Side-chain replacements in a nanobody against a Lysobacter lysozyme inhibitor

The target was the membrane-bound lysozyme inhibitor of c-type lysozyme from Lysobacter.

Target sequence: MSTSVRLAALLSATIVLSACGAPEVPERMPFAEPGVEFEITPVDRNCTPDGAYVARVSWEVPQSMGSKIEVQVGADERKVFTRSNEAVGSEETGQWTSAGMVFVLTERDSGMVLAAKQAGPGNCGG

Starting nanobody, numbered sequentially along the chain: EVQLVESGGGLVQPGGSLRLSCAASGFTLNDGAIIGWVRRAPGKGEELVARLVIRFDFTSYADSVKGRFTISADISKNTAYLQMNSLRVEDTAVYYCARYEVTLRGKRPGEIYWGQGTLVTVSS

The two are predicted to dock like this:
């Protein structure tokens, strides 16, 4: 079920109907297109009592794939975290990053998923 | 003035269910909010039971309650909930709602607000 099923959308949904032009995140994670780097790294040892931390989300995308990127959070219903016109960049989250959160790097014009991974535990040291 | 008020506690038999509510006033529940439920059993320390990051609809639970408890929020009612199913005697505790706000980007959370607690007793 790798392609959008426009014909099936006439009367029925396929296994998963995404918004027009929004490709699915691959089931196996972590995922990255060849040459794409995508990392979620705790910035320090400070965590809330429940383990939430500030992460630096960093990306490097080959120029052949474009430089208009968008980072989203969520497995099913994804929300935008940040957008950038730089193929190499990073952005810090607020202190809400938690182990198991799914981060998705997309090319903004096409909606192509370039990478996806779950955040790990924070480096919550005393 | 900011207040969180828990309700819905009480006495229930093992295997039963309760739904706790956490109503807020003096501030609005919004996408930047993080809701936590913390419990304290007699003679024991605090245990984080459940957490919700509203903007991303992300939930996490203590291993001791996974599959039995569900955290949720209704922004329109400015209220968070903890649905507790298949209750066990070891779930007996005072349950506290905690709320804080975070920015989408940046390092520091806002002030953490706590409710007064609501007692849950699971006993035959």
């Amino acid at each position: 079920m790798s392609t959008s099923v426009r014909l099936a959308a006439l009367l029925s949904a396929t296994i998963v109907l995404s918004a027009c032009g929004a490709p699915e995140v691959p089931e196996r994670m972590p995922f990255a297109e060849p040459g794409v780097e995508f990392e979620i790294t705790p910035v320090d040892r400070n965590c809330t009592p429940d383990g939430a931390y500030v992460a630096r989300v960093s990306w490097e995308v080959p120029q052949s794939m474009g430089s208009k990127i968008e980072v989203q959070v969520g497995a099913d219903e994804r929300k935008v975290f940040t957008r950038s016109n730089e193929a190499v960049g990073s952005e810090e989250t607020g202190q809400w990053t938690s182990a198991g959160m799914v981060f998705v790097l997309t090319e903004r014009d096409s909606g192509m998923v370039l990478a996806a991974k779950q955040a790990g535990p924070g480096n919550c040291g005393g | 003035e900011v207040q969180l008020v828990e309700s819905g506690g009480g006495l229930v038999q093992p295997g039963g269910s309760l739904r706790l509510s956490c109503a807020a006033s003096g501030f609005t529940l919004n996408d930047g909010a993080i809701i936590g439920w913390v419990r304290r059993a007699p003679g024991k320390g605090e245990e984080l039971v459940a957490r919700l990051v509203i903007r991303f609809d992300f939930t996490s639970y203590a291993d001791s309650v996974k599959g039995r408890f569900t955290i949720s929020a209704d922004i329109s009612k400015n209220t968070a909930y903890l649905q507790m199913n298949s209750l066990r005697v070891e779930d007996t505790a005072v349950y506290y709602c905690a709320r804080y706000e975070v920015t989408l980007r940046g390092k520091r959370p806002g002030e953490i607000y706590w409710g007064q607690g609501t007692l849950v007793t699971v006993s035959s």

All structures and binding effects described here were predicted by computation, and none was measured.

The Y100R mutant ranked far worse than the starting nanobody, which remained the baseline. In the binder's CDR3, Tyr100 had rested against target Thr48 and hydrogen-bonded to target Asp50. An arginine might be expected to suit the nearby carboxylate, but the mutant could not be placed reliably on the target, so no contacts were available to explain the result.

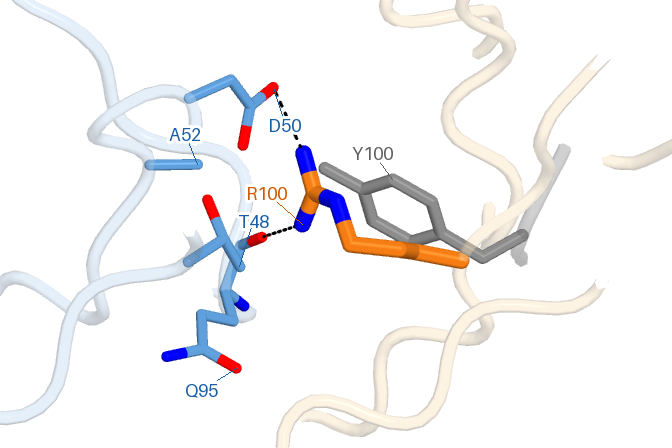
Y100R near target Thr48, Asp50, Ala52 and Gln95, with the old side chain in gray, the new one in orange and target residues in blue. These views use one predicted model apiece and draw its polar contacts as dashes; the description keeps to bonds found in a majority of the models.

R55I/Y100R scored above the baseline and replaced it. Binder Arg100 kept the contact with target Thr48 and hydrogen-bonded to the backbone of target Gln95 instead of to Asp50, while binder Gly106 gained a backbone hydrogen bond with target Glu92. In CDR2, residue 55 only grazed target Lys79, whether it was arginine or isoleucine. R55I was the sole difference from the previous mutant and therefore made Arg100 acceptable in this background, although its own contacts did not show how.

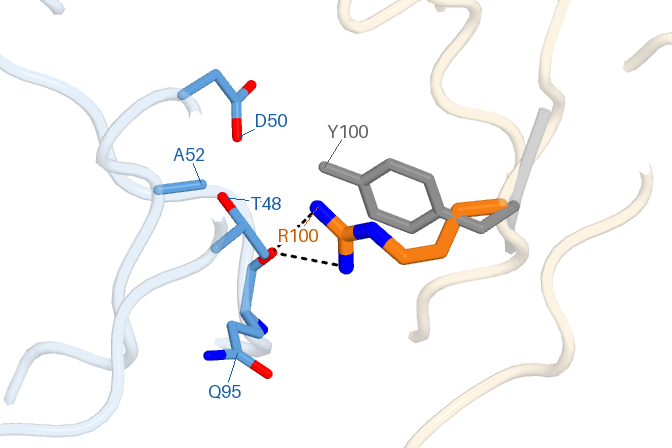
Y100R in the R55I/Y100R mutant, with target Thr48, Asp50, Ala52 and Gln95.

R105N was predicted to be severely damaging and was not kept. Arg105 in the binder's CDR3 had lain against target Phe81 and Glu91 and hydrogen-bonded to the Phe81 backbone. With asparagine, no dependable binding arrangement emerged. The short, neutral amide probably could not cover the same stretch of target strands.

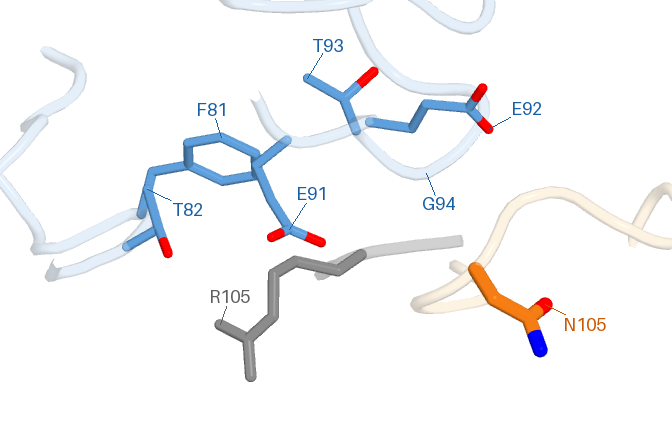
R105N laid onto the earlier design's pose, near target Phe81, Thr82, Glu91 and Glu92.

The T103P replacement was predicted to be tolerated, ranking about level with the baseline, and Thr103 was retained. Both threonine and proline at this CDR3 position hydrogen-bonded to target Trp96 through the main chain, which probably explained why the side chain mattered little. Binder Val102 gained a contact with target Gln95 without evident benefit.

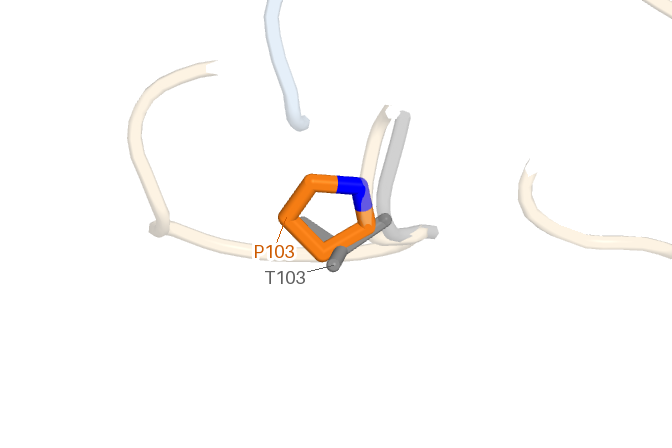
T103P, with no target residue close enough to be drawn.

With R51L/K107R, predicted affinity increased, and the mutant became the baseline. Binder Lys107 had touched target Val54 and formed a salt bridge with target Asp44. Arg107 kept both and also reached target Val43 and Glu92, its broad guanidinium group pairing with the glutamate as well as the aspartate. In CDR2, Leu51 stayed against target Asp50 but gave up the salt bridge to it and a hydrogen bond to target Ser98. Elsewhere, binder Arg105 traded packing against target Phe81 for a hydrogen bond to Thr82, and binder Phe56 and Gly106 lost their contacts with target Met101 and Glu92, respectively. The wider reach of Arg107 was a plausible source of the gain, but neither replacement was tested alone.

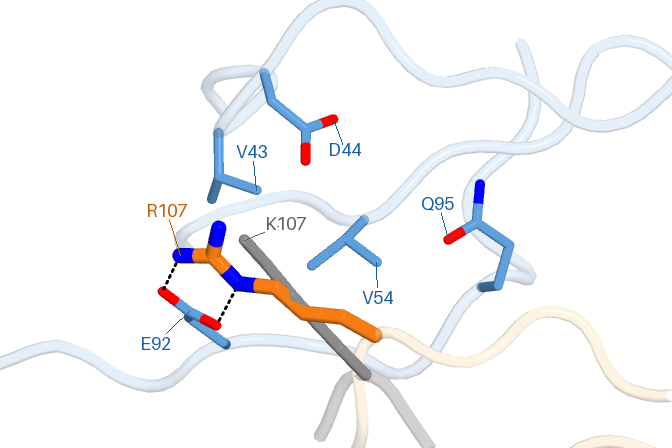
K107R among target Val43, Asp44, Val54, Glu92 and Gln95.

F56L/R100L scored far below the baseline and was discarded. The ring of binder Phe56 had sat against target Val73, Lys79 and Trp96. In this baseline, binder Arg100 had formed a salt bridge with target Asp50 and hydrogen bonds to target Thr48 and the Gln95 backbone. The mutant's position on the target was uncertain. Leucine offers less surface than phenylalanine and none of arginine's polar bonding, so either replacement could have been responsible.

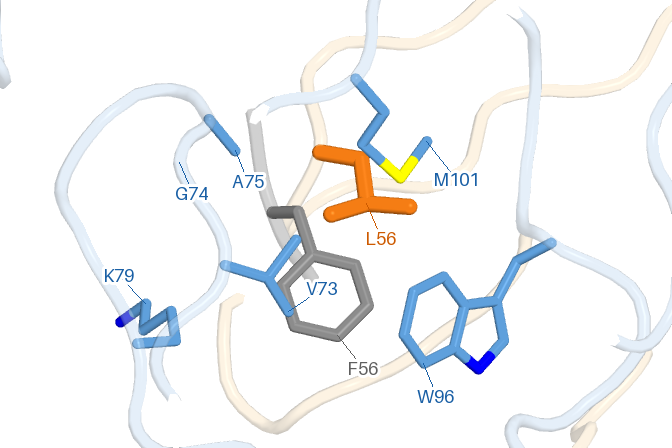
F56L beside target Val73, Lys79, Trp96 and Met101.

R100K was far inferior by the score, and Arg100 stayed. Binder Lys100 merely leaned on target Gln95, losing the salt bridge to target Asp50 and the hydrogen bonds to Thr48 and the Gln95 backbone. Binder Arg105 also lost its polar bonds to target Thr82 and Glu91, and new contacts by binder Val102, Arg105 and Gly106 did not compensate. Because lysine preserved the charge, the position appeared to depend on arginine's length and its ability to donate hydrogen bonds in several directions.

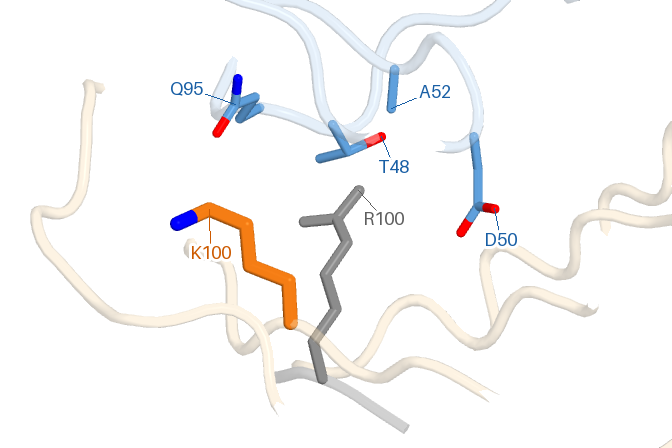
R100K with target Thr48, Asp50, Ala52 and Gln95.

I55R, which restored the starting residue in CDR2, was predicted to be advantageous and was carried forward. Binder residue 55 hydrogen-bonded to target Lys79 through its backbone both before and after, and the only new contact lay elsewhere, between binder Val102 and target Gln95. The contacts thus explained little. Isoleucine had been preferred before R51L/K107R was introduced, suggesting that the better residue here depended on the rest of the binder.

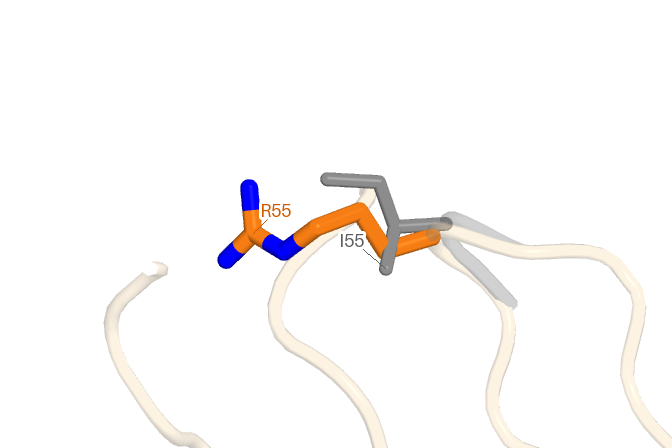
I55R, with no target residue near enough to appear.

Predicted affinity decreased with R100K/R105K, leaving the baseline unchanged. Binder Lys100 hydrogen-bonded to target Gln95 but no longer engaged target Thr48 or Asp50. Binder Lys105 lay along target Phe81, Thr82 and Glu91 and kept the hydrogen bond to Thr82, but lacked the Glu91 salt bridge and the bond to the Phe81 backbone. Binder Trp114 newly touched target Pro49. The lost polar bonds probably accounted for the decline, though it was unclear why the penalty was smaller than for R100K alone in the preceding baseline.

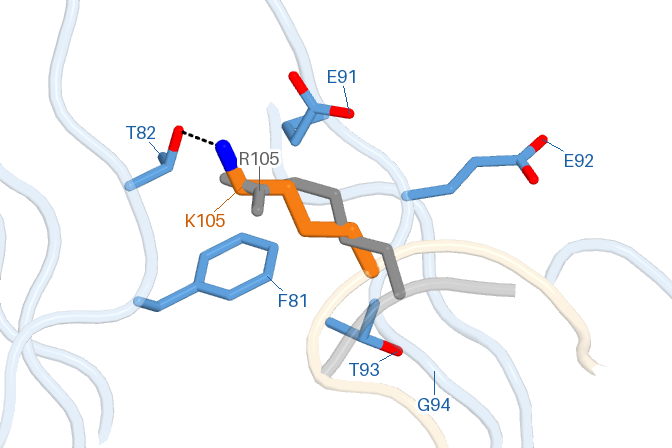
R105K alongside target Phe81, Thr82, Glu91 and Glu92.

The T103M/R107W mutant ranked far worse and was set aside. Binder Met103 preserved the main-chain bond to target Trp96, as proline had. Binder Trp107 contacted target Val54 and hydrogen-bonded to target Gln95, but lost target Val43 and the salt bridges to Asp44 and Glu92. Binder Val102 and Pro109 no longer touched target Gln95, and binder Arg105 lost its bond to target Thr82. Placing a bulky, neutral ring beside acidic residues was the likelier cause, although a contribution from methionine could not be excluded.

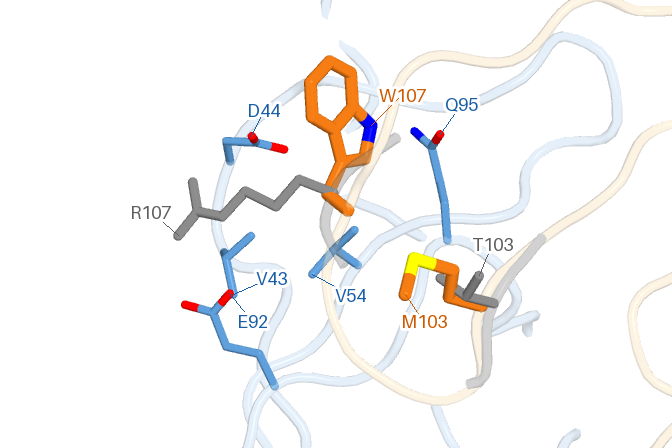
T103M/R107W with target Val43, Asp44, Val54, Glu92 and Gln95.

For F58W/R100Y, the predicted effect was strongly damaging, and neither replacement was kept. In CDR2, Trp58 maintained the contacts of Phe58 with target Ser98, Gly100 and Met101 and added Ala99. Binder Tyr100 hydrogen-bonded to target Thr48 and Asp50, but could not form a salt bridge and did not bond to the target's Gln95 backbone. Binder Arg107 lost its pairing with target Asp44, and binder Pro109 its contact with target Gln95. These losses suggested a less well seated CDR3, but the effect of the larger ring at position 58 was not isolated.

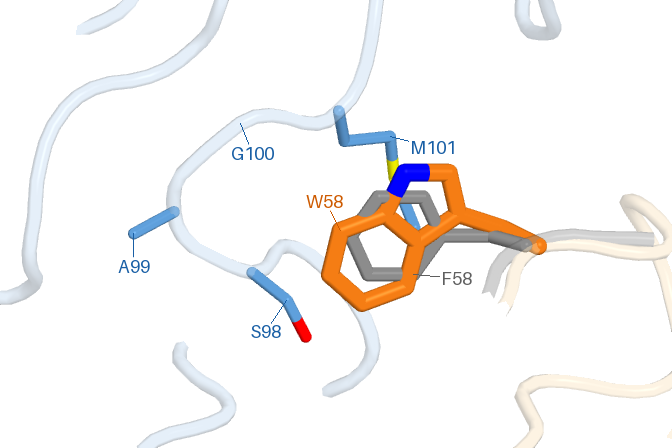
F58W next to target Ser98, Ala99, Gly100 and Met101.

V53N/R100Y scored far below the baseline and was dropped. In CDR2, Val53 had made a nonpolar contact with target Met101, whereas the polar Asn53 only brushed target Trp96 and Met101. Binder Tyr100 bonded as in the previous mutant, the nanobody shifted on the target, and binder Arg105 lost its bond to the backbone of target Phe81. Binder Arg107 and Pro109 again lost their links to target Asp44 and Gln95, respectively. That recurrence hinted that the shared R100Y disturbed the rest of CDR3, although Asn53 may have added to the cost.

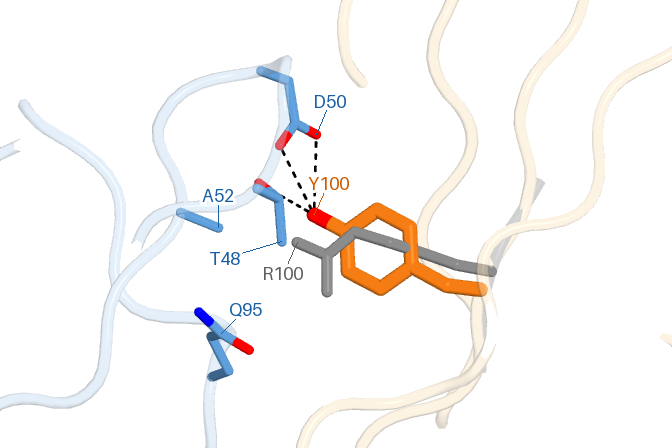
R100Y near target Thr48, Asp50, Ala52 and Gln95.

With G106Y/R107F, predicted affinity decreased sharply, and the baseline stood. Binder Gly106 had shared a backbone hydrogen bond with target Gln95, next to the salt bridges made by binder Arg107. The mutant yielded no trustworthy model of the complex. Phenylalanine could not pair with target Asp44 or Glu92, and tyrosine may have crowded or strained a loop conformation open to glycine, but the effects could not be separated.

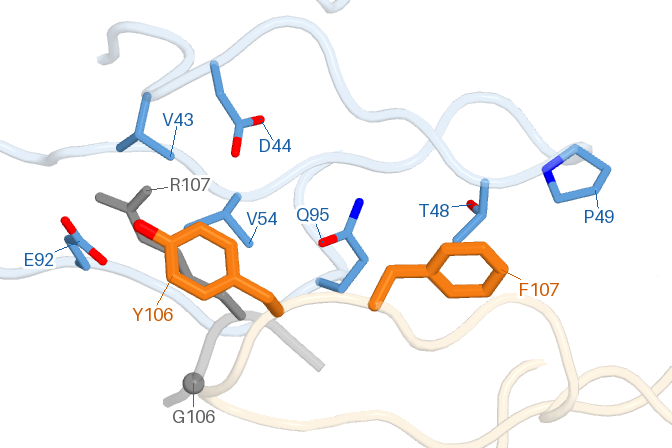
G106Y/R107F laid onto the earlier design's pose, near target Val43, Asp44, Val54, Glu92 and Gln95.

R105H/P109R ranked about the same as the baseline and was not adopted. Binder His105 gave up the salt bridge to target Glu91 and the bonds to target Thr82 and the Phe81 backbone. Instead, it sat against target Phe81 and Glu91 and hydrogen-bonded to Glu91 and the Glu92 backbone. Binder Arg109 exchanged proline's contact with target Gln95 for a hydrogen bond to the backbone of target Cys47. The new interactions may have balanced those lost, so a salt bridge from position 105 appeared dispensable in this pairing.

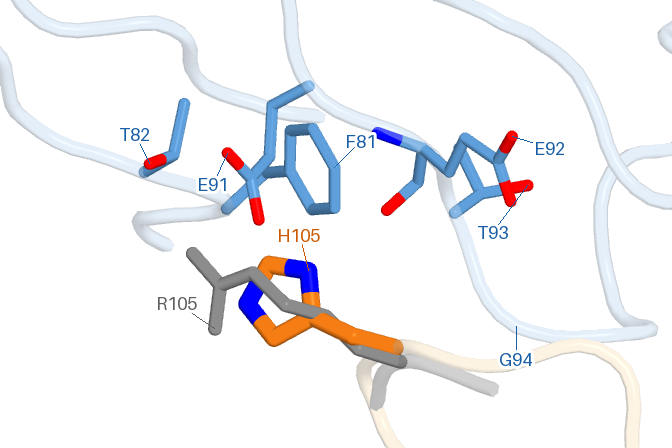
R105H beside target Phe81, Thr82, Glu91 and Glu92.

V53I/I112T was inferior by the score and was not retained. The larger binder Ile53 reached target Trp96 as well as Met101, and binder Phe56 regained target Met101. In CDR3, however, Ile112 had rested on target Pro49, whereas the smaller, more polar Thr112 made no lasting contact, and binder Pro109 lost target Gln95. The CDR3 losses may have outweighed the added packing in CDR2, although neither replacement was examined separately.

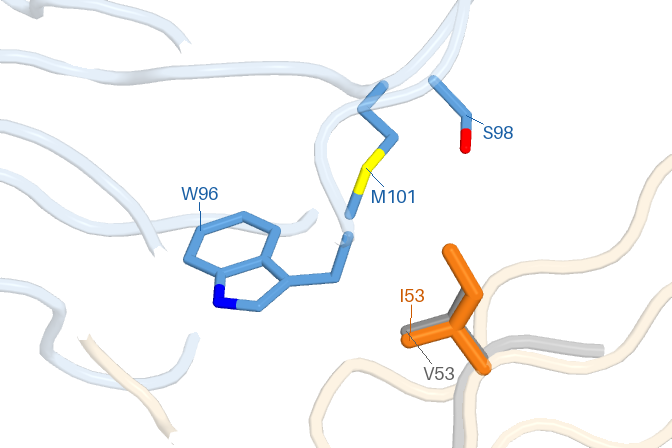
V53I with target Trp96, Ser98 and Met101.

The best design overall was the baseline established by I55R. It differed from the start by R51L/Y100R/K107R, ranked far better than the start, and had a confidently predicted interface.

Final sequence: EVQLVESGGGLVQPGGSLRLSCAASGFTLNDGAIIGWVRRAPGKGEELVALLVIRFDFTSYADSVKGRFTISADISKNTAYLQMNSLRVEDTAVYYCARREVTLRGRRPGEIYWGQGTLVTVSS

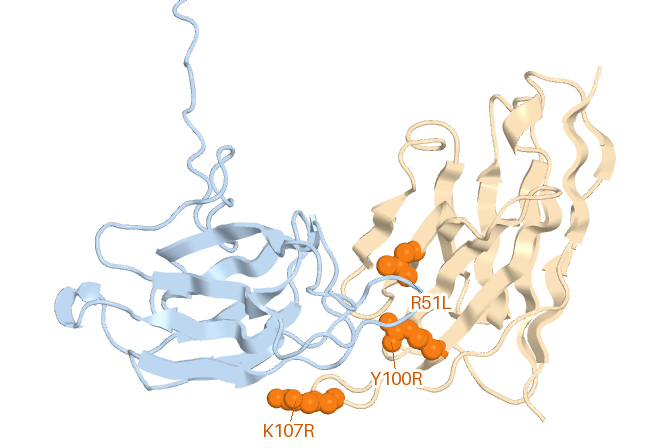
The whole final complex, with the target in pale blue, the binder in pale orange and the side chains that differ from the start as orange spheres.

The predictions favored a binder that combined nonpolar packing around target Trp96 with long, basic side chains at the target's acidic residues. Binder Ile34, Phe56, Val102 and Leu104 surrounded that tryptophan, binder Val53 and Phe58 covered target Met101, and binder Ile112 met target Pro49. The backbone of binder residues 103, 104 and 106 bonded to the target loop from Gly94 to Trp96. Arginine was favored at binder position 100, facing target Thr48, Asp50 and Gln95, and at position 107, facing target Asp44 and Glu92. Binder position 105 suited a side chain able both to pack and to bond with target Glu91, either arginine or, alongside Arg109, histidine.

The predictions disfavored lysine at binder position 100 and asparagine at 105. Less conclusively, because the replacements came in pairs, they also disfavored aromatic residues at 106 and 107, leucine or a return to tyrosine at 100, and smaller or more polar side chains at the nonpolar contacts. The preferences at binder positions 55 and 100 changed with the surrounding sequence, so Arg100 was favored as part of a combination and not as a lone replacement in the starting nanobody.